# Reading the interface between a minibinder and an HMA domain

The surface that the binder covered took in a strand of the target, the loop after it and a neighbouring helix, with mostly nonpolar side chains and a lysine at one edge. The target was an HMA domain-containing protein from a Deltaproteobacteria bacterium, and the binder was an 81-residue helical minibinder.

Target sequence: MVALNGHKQASKAEIGFETFPCEPCATEAGKLLQSLQGMIQITFDPAVERLAVFFDPKGVKIPSILATLQSFGLKPKVVSIASPIDQAAQQ

Starting binder: SLAEELKSLSVDEAKEVARKKGKEPGKEENVNILIDMMEDDLEDIQKAAENGEEDLSEAEVEARKEEAKNEYATIIASILN

This is the structural model for those sequences.
């Protein structure tokens, strides 16, 4: 279960890349993503070459997440999206 | 292209395209979730204009909605490949 940190709902997106970023690049891209209002949690997993983002869809939109990664020079592709989970569903 | 085709479709037409082209399990569901997110984004744009939160003309509101539709169409096309 992912902590919502005061957000009322969370969605999850799994993002792949044409070329998965190296650890220093992933760290810097993660800082940029975390600065987006509505971003809850970010996990780069090099073992499966995926970025998992948990976000409040009322705060940040998927096109903005992708644009941020693209501005850093990455080529992201959405692999999967899960429906929003609100606080009531977690309990 | 699929992205250009999707830009001109209604919600129902886009869902039918996802059903026909979503070969792998879960792709149709992913696209349907994304369409729902798009509809929420469009509603947010409309509500912000109606509440006076932004000083936008009707034309500017429609331009923002069209931009959002295009962004989502590109993402949907990428999922459906």
């Amino acid at each position: 279960m992912v902590a919502l940190n005061g957000h009322k709902q969370a969605s999850k997106a799994e993002i792949g890349f044409e070329t998965f970023p190296c650890e220093p690049c992933a760290t810097e891209a993660g800082k940029l993503l975390q600065s987006l209002q509505g971003m809850i949690q970010i996990t780069f997993d090099p073992a499966v070459e995926r970025l998992a983002v948990f976000f409040d869809p009322k705060g940040v939109k998927i096109p903005s997440i992708l644009a941020t990664l693209q501005s850093f020079g990455l080529k992201p592709k959405v692999v999967s999206i899960a429906s929003p989970i609100d606080q009531a569903a977690q309990q | 292209s699929l992205a250009e085709e999707l830009k001109s479709l209604s919600v129902d037409e886009a869902k039918e395209v996802a059903r026909k082209k979503g070969k792998e399990p879960g792709k149709e569901e992913n696209v349907n979730i994304l369409i729902d997110m798009m509809e929420d984004d469009l509603e947010d744009i409309q509500k912000a204009a109606e509440n006076g939160e932004e000083d936008l003309s009707e034309a500017e509101v429609e331009a923002r909605k069209e931009e959002a539709k295009n962004e989502y169409a590109t993402i949907i096309a990428s999922i459906l490949n």

Nothing here was measured: the structures were computed, and each change in binding reflects how a structure prediction model rated that variant's interface. Every candidate was built from, and compared with, the best design so far, called the template.

At the start, the binder's helix 3 lay along target residues S80 to S83 and reached target K61 and I62, with binder D44 forming a salt bridge to that lysine. Its helix 4 covered target P63, L66 and V78.

## Along helix 3

The first candidate, I33D, was predicted to bind more weakly and was set aside. The binder's isoleucine had rested against target I81, A82 and S83, whereas aspartate reached only I81. A short, charged side chain probably covered this largely nonpolar stretch poorly, and it would be costly to strip of water.

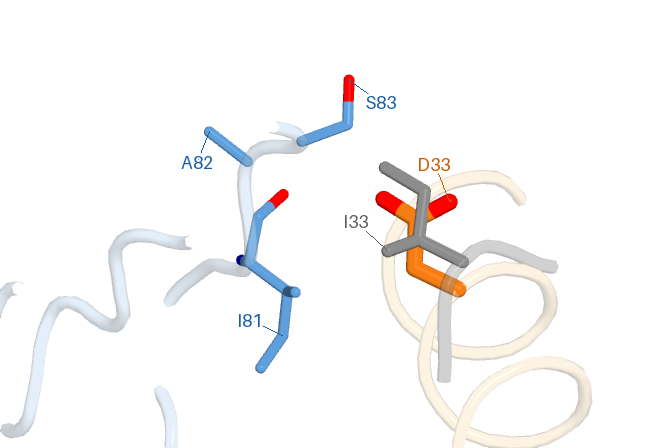
I33D beside target I81, A82 and S83, with the old side chain in gray, the new one in orange and the target's residues in blue. Each close-up shows one of several predicted models, with close polar atoms joined by dashes; a bond that most other predictions lack is treated as absent in the text.

With N30F, the binder was predicted to bind more tightly. Asparagine had touched target S80 and made a hydrogen bond to the backbone of target I81. Phenylalanine gave up that bond but lay against both residues, and a broad ring on the strand was apparently worth more. In helix 4, binder I75 also gained contact with target I62, and binder I79 with target V79 and S80. This candidate became the template.

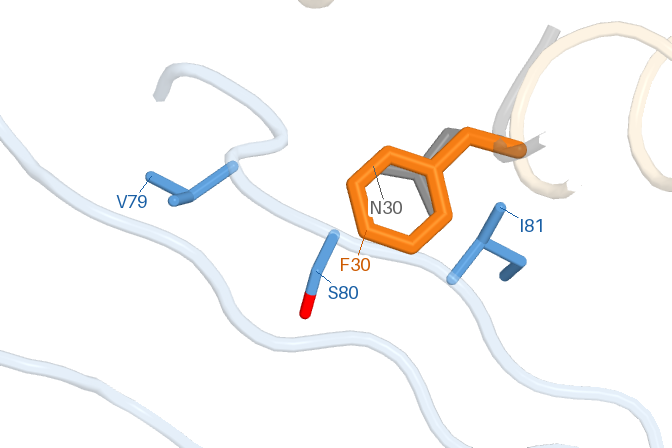
N30F beside target V79, S80 and I81.

E43D left predicted binding about the same. Neither acid had a steady contact with the target, so shortening this helix 3 side chain changed little. Binder E29 no longer sat near the like charge of target D86, but that brought no evident benefit, and the template kept E43.

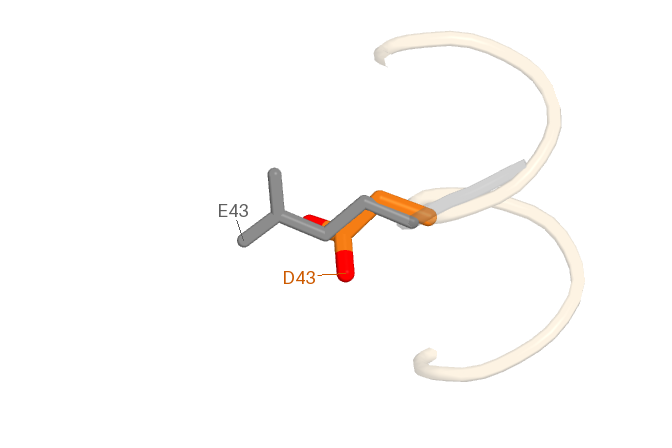
E43D, with no target residue close enough to be drawn.

The predicted effect of I33S was strongly negative. The model could no longer place the binder with confidence, so serine's contacts could not be read. A small polar residue presumably could not replace isoleucine's cover over target I81, A82 and S83, and I33 stayed.

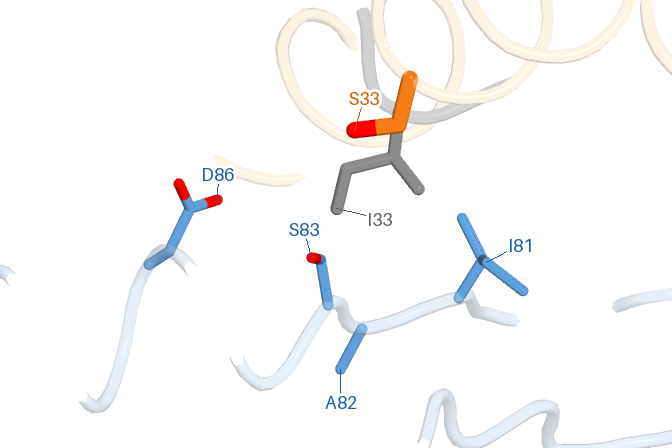
I33S, laid onto the earlier design's pose, beside target I81, A82, S83 and D86.

## Helix 4 and position 30

T74E made no appreciable difference to predicted binding. Although this position lay in helix 4 next to binder I75, neither threonine nor glutamate engaged the target steadily. The added charge had no apparent partner, and the swap was not kept.

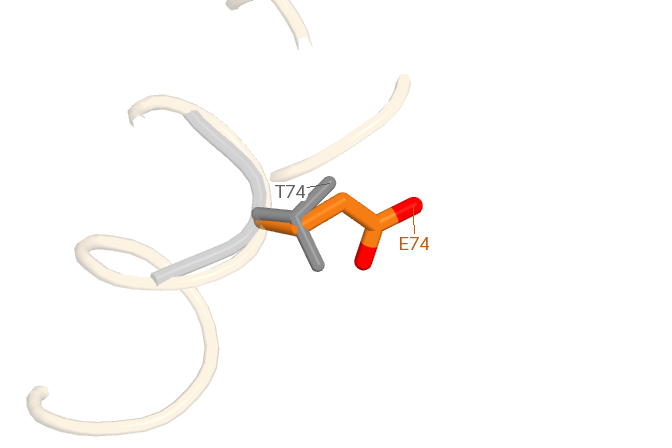
T74E, with no target residue near enough to be shown.

The F30L candidate was predicted to bind more weakly, so phenylalanine remained. Leucine still met target S80 and I81 and even reached target V78. Elsewhere, however, binder I33 lost target A82, and binder M37 and I75 both lost target I62. The flat ring may have seated the binder in a way that a branched aliphatic side chain could not.

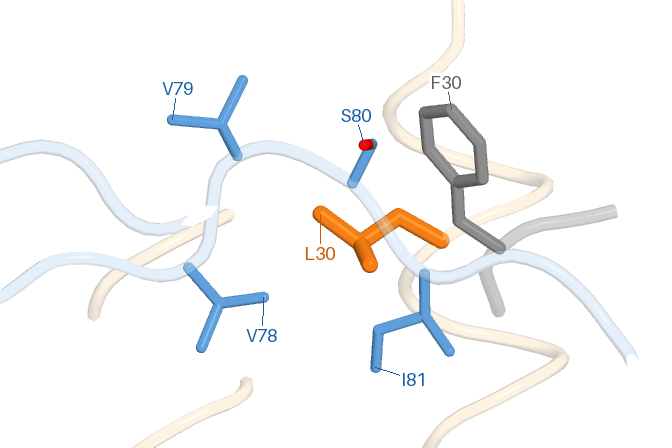
F30L beside target V78, V79, S80 and I81.

For E71A, the predicted effect was roughly neutral. Alanine touched target P63 just as glutamate had, suggesting that this helix 4 contact needed neither a long side chain nor a charge. Binder I79 lost its contact with target S80 at no clear cost. The template was unchanged.

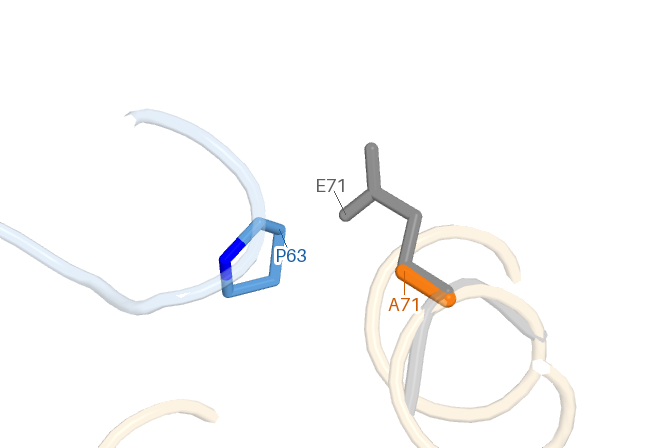
E71A beside target P63.

## The end of helix 4

I79L had a positive predicted effect and was carried forward. The binder's isoleucine had touched target V78, V79 and S80, while leucine touched only V79, but binder S78 gained a backbone hydrogen bond to target K77. Binder M37 lost target I62, and binder E29 moved away from target D86. Leucine branches farther from the backbone and generally suits helices better, so it may have let the helix end settle against the strand.

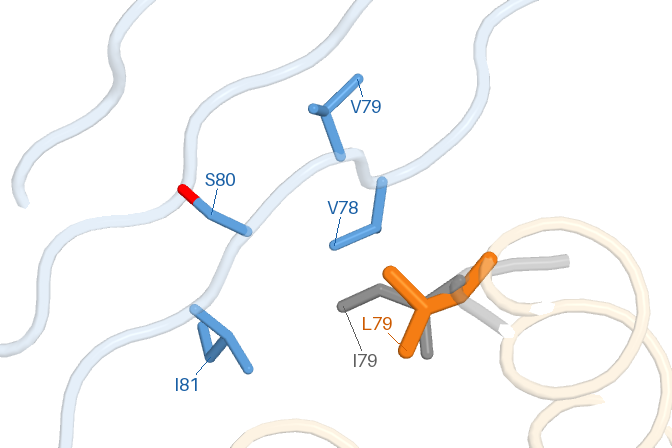
I79L beside target V78, V79, S80 and I81.

Tried again on the new template, T74E left the binding prediction essentially level. Position 74 still had no lasting contact with the target. Binder M37 picked up target F55 without a clear gain, and threonine was retained.

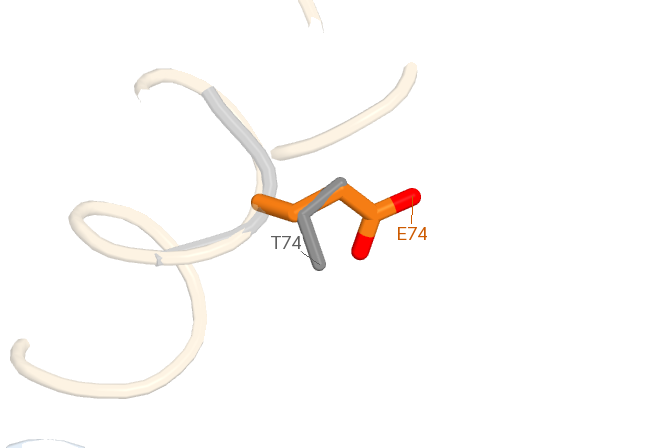
T74E on the I79L template, with no target residue within drawing range.

L79D was predicted to bind far more weakly and was dropped. Where leucine had leaned on target V79, aspartate only grazed target K77 and V78. The backbone hydrogen bond from binder S78 to target K77 disappeared, although binder F30 gained target V78. The helix end probably needed a nonpolar side chain to hold it against the strand.

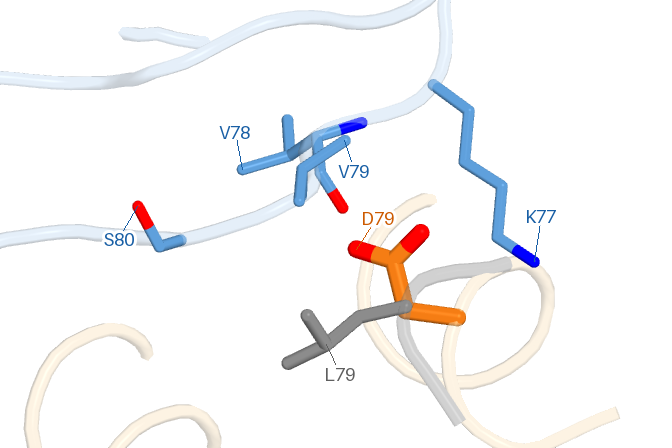
L79D beside target K77, V78, V79 and S80.

## Side chains facing the target's strand

Reversing the earlier swap with F30N had a negative predicted effect. Asparagine touched target S80 and I81 and restored the hydrogen bond to the I81 backbone. As before, that bond did not seem to make up for the ring's broad surface, and F30 stayed.

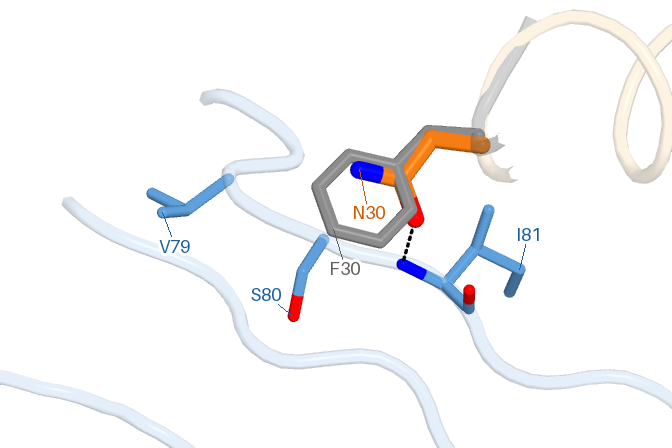
F30N beside target V79, S80 and I81.

A candidate combining L34E, D41E and L79Y was predicted to bind much more weakly and was discarded. In the template, binder L34 had met target I81, D41 had met target K61, and L79 had met target V79. The variant gave no reliable arrangement of the two chains. A charge beside I81 or a bulky ring beside V79 could have been responsible, but no swap could be blamed individually.

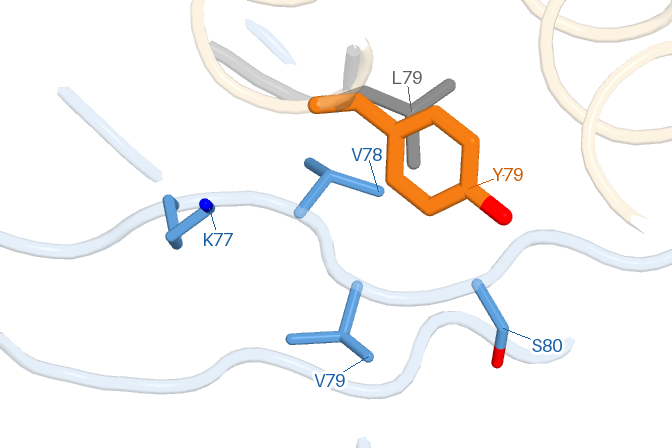
L79Y, with the variant laid onto the earlier design's pose, beside target K77, V78, V79 and S80.

M37V also had a large negative predicted effect. From helix 3, methionine had stretched to target I81 and P84, whereas valine made no steady contact. Both are hydrophobic, so the likely problem was reach, perhaps along with valine's poorer fit in a helix. The template kept methionine.

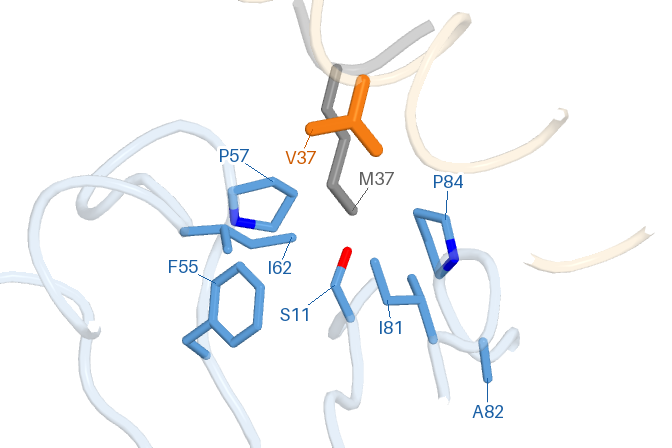
M37V among target S11, F55, P57, I62, I81, A82 and P84.

Together, L34I, I75A and L79R gave a candidate predicted to bind far more weakly, and none was kept. Isoleucine at 34 preserved the contact with target I81. Binder I75 had bridged target I62, P63, L66 and V78, but alanine merely brushed L66. Arginine at 79 still lay against target V79 and added a hydrogen bond to its backbone.

Elsewhere, binder S78 lost its bond to target K77, binder F30 traded target S80 for V78, and binder M37 gained target F55. Uncovering the hydrophobic patch under position 75 was a plausible cause, though that swap was never tested alone.

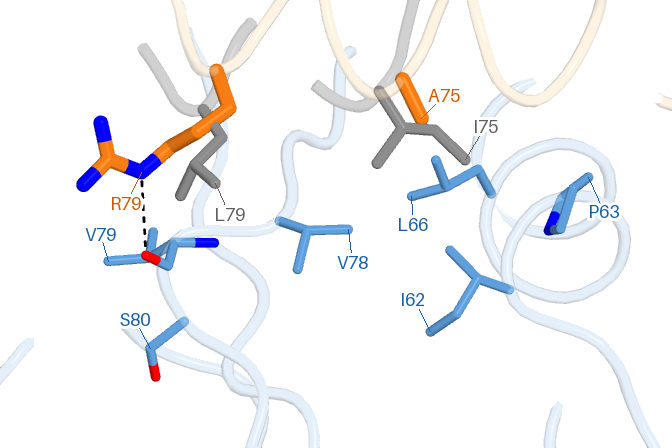
I75A and L79R beside target I62, P63, L66, V78, V79 and S80.

With F30P, predicted binding was much weaker, and the template stood. Proline kept contact with target I81 but not S80, and binder S78 lost its bond to target K77. Binder E29 moved near the like charge of target D86, while binder M37 gained target F55. Proline lacks both a broad aromatic face and a backbone NH, so it may have reduced coverage and disturbed helix 3.

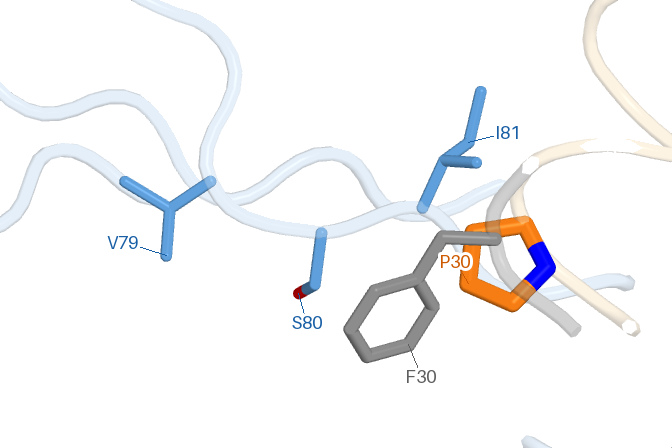
F30P beside target V79, S80 and I81.

I33L was predicted to bind more weakly and was not adopted. Leucine touched target I81, A82 and S83, just as isoleucine had, and binder M37 regained target I62. The contacts did not explain the loss. Taken with the aspartate and serine results, it suggested that this site favored isoleucine's particular shape as well as its nonpolar character.

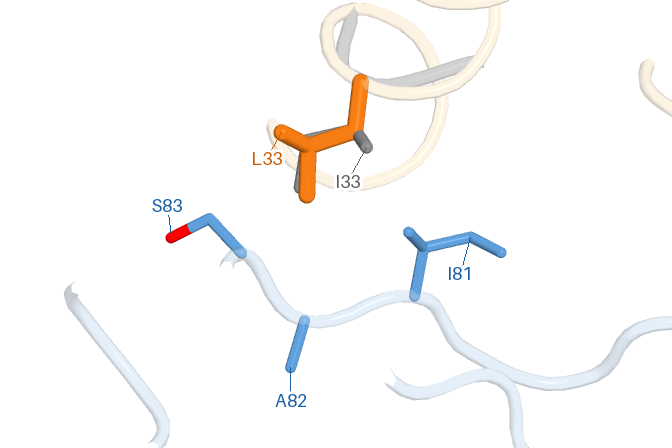
I33L beside target I81, A82 and S83.

## Both helices and the target's lysines

The combination of F30Y, D41H and S78D was predicted to bind more tightly and became the template. Tyrosine kept an aromatic ring against target S80 and I81, and histidine took over the contact with target K61. Aspartate at 78 preserved the backbone hydrogen bond to target K77 and also lay against that lysine, where a negative charge could be favorable. Binder M37 added target F55 and I62. The gain belonged to the set, since no variant separated these swaps.

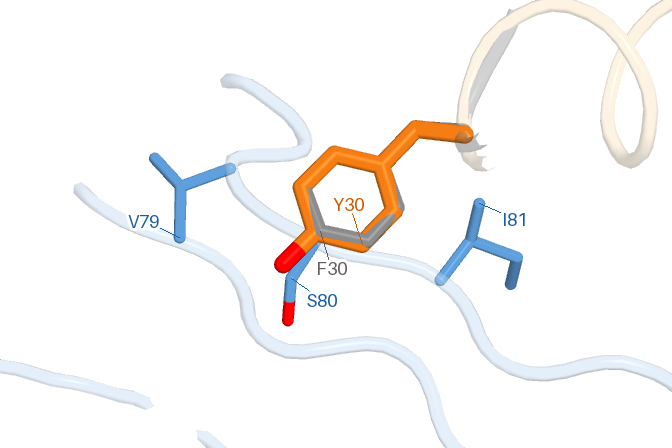
F30Y beside target V79, S80 and I81.

For Y30R, I75L and D78Q together, the predicted effect was strongly negative, and the candidate was dropped. Arginine still touched target S80 and I81, but without an aromatic ring. Leucine at 75 kept target L66 and gained I62 while losing P63 and V78. Glutamine at 78 stayed against target K77 but lost the backbone hydrogen bond, and binder M37 lost target P84. Any of these changes could have contributed.

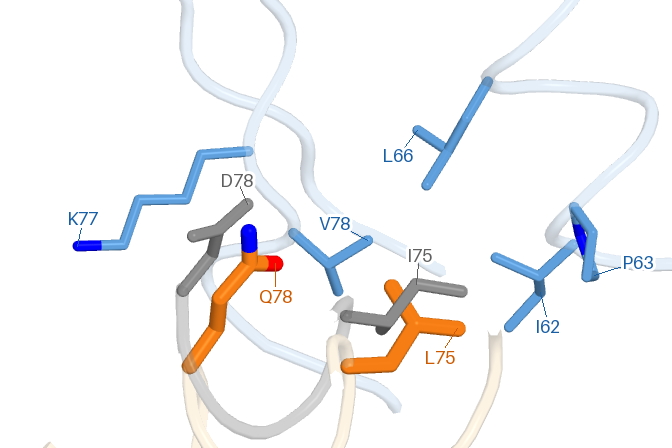
I75L and D78Q beside target I62, P63, L66, K77 and V78.

## What the target's surface favors

The best design overall was the template formed by F30Y, D41H and S78D. It differed from the start by N30Y, D41H, S78D and I79L, had a confidently modelled interface, and was predicted to bind far more tightly than the starting binder.

Final binder: SLAEELKSLSVDEAKEVARKKGKEPGKEEYVNILIDMMEDHLEDIQKAAENGEEDLSEAEVEARKEEAKNEYATIIADLLN

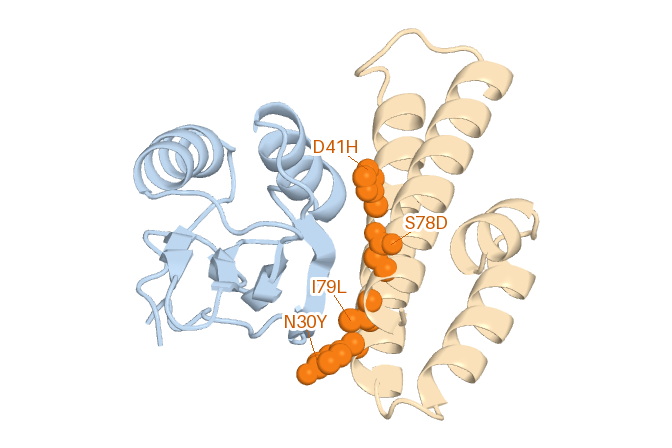
The whole final complex, with the target in pale blue, the binder in pale orange and the side chains that differ from the start as orange spheres.

On the binder's helix 3, the predictions favored nonpolar cover around target I81: an aromatic ring at 30, isoleucine at 33, and a long methionine at 37 reaching toward target F55, I62 and P84. Binder L34 completed this cluster, though it was never changed alone.

On helix 4, they favored leucine at 79 against target V79, accompanied by a backbone hydrogen bond from position 78 to target K77. Binder I75 covered target P63, L66 and V78, and both multi-swap candidates that replaced it were predicted to bind far more weakly. Binder D78 and H41 met the target's lysines but were supported only as part of a set, while the D44 salt bridge and Y72's contact with target P63 went untested. Binder positions 43, 71 and 74 tolerated the swaps tried.

The predictions argued against small polar or acidic residues at 33, aspartate at 79, a shorter side chain at 37, and asparagine, leucine or proline at 30. Shape appeared to matter alongside hydrophobicity, since leucine was favored over isoleucine at 79 and the preference was reversed at 33.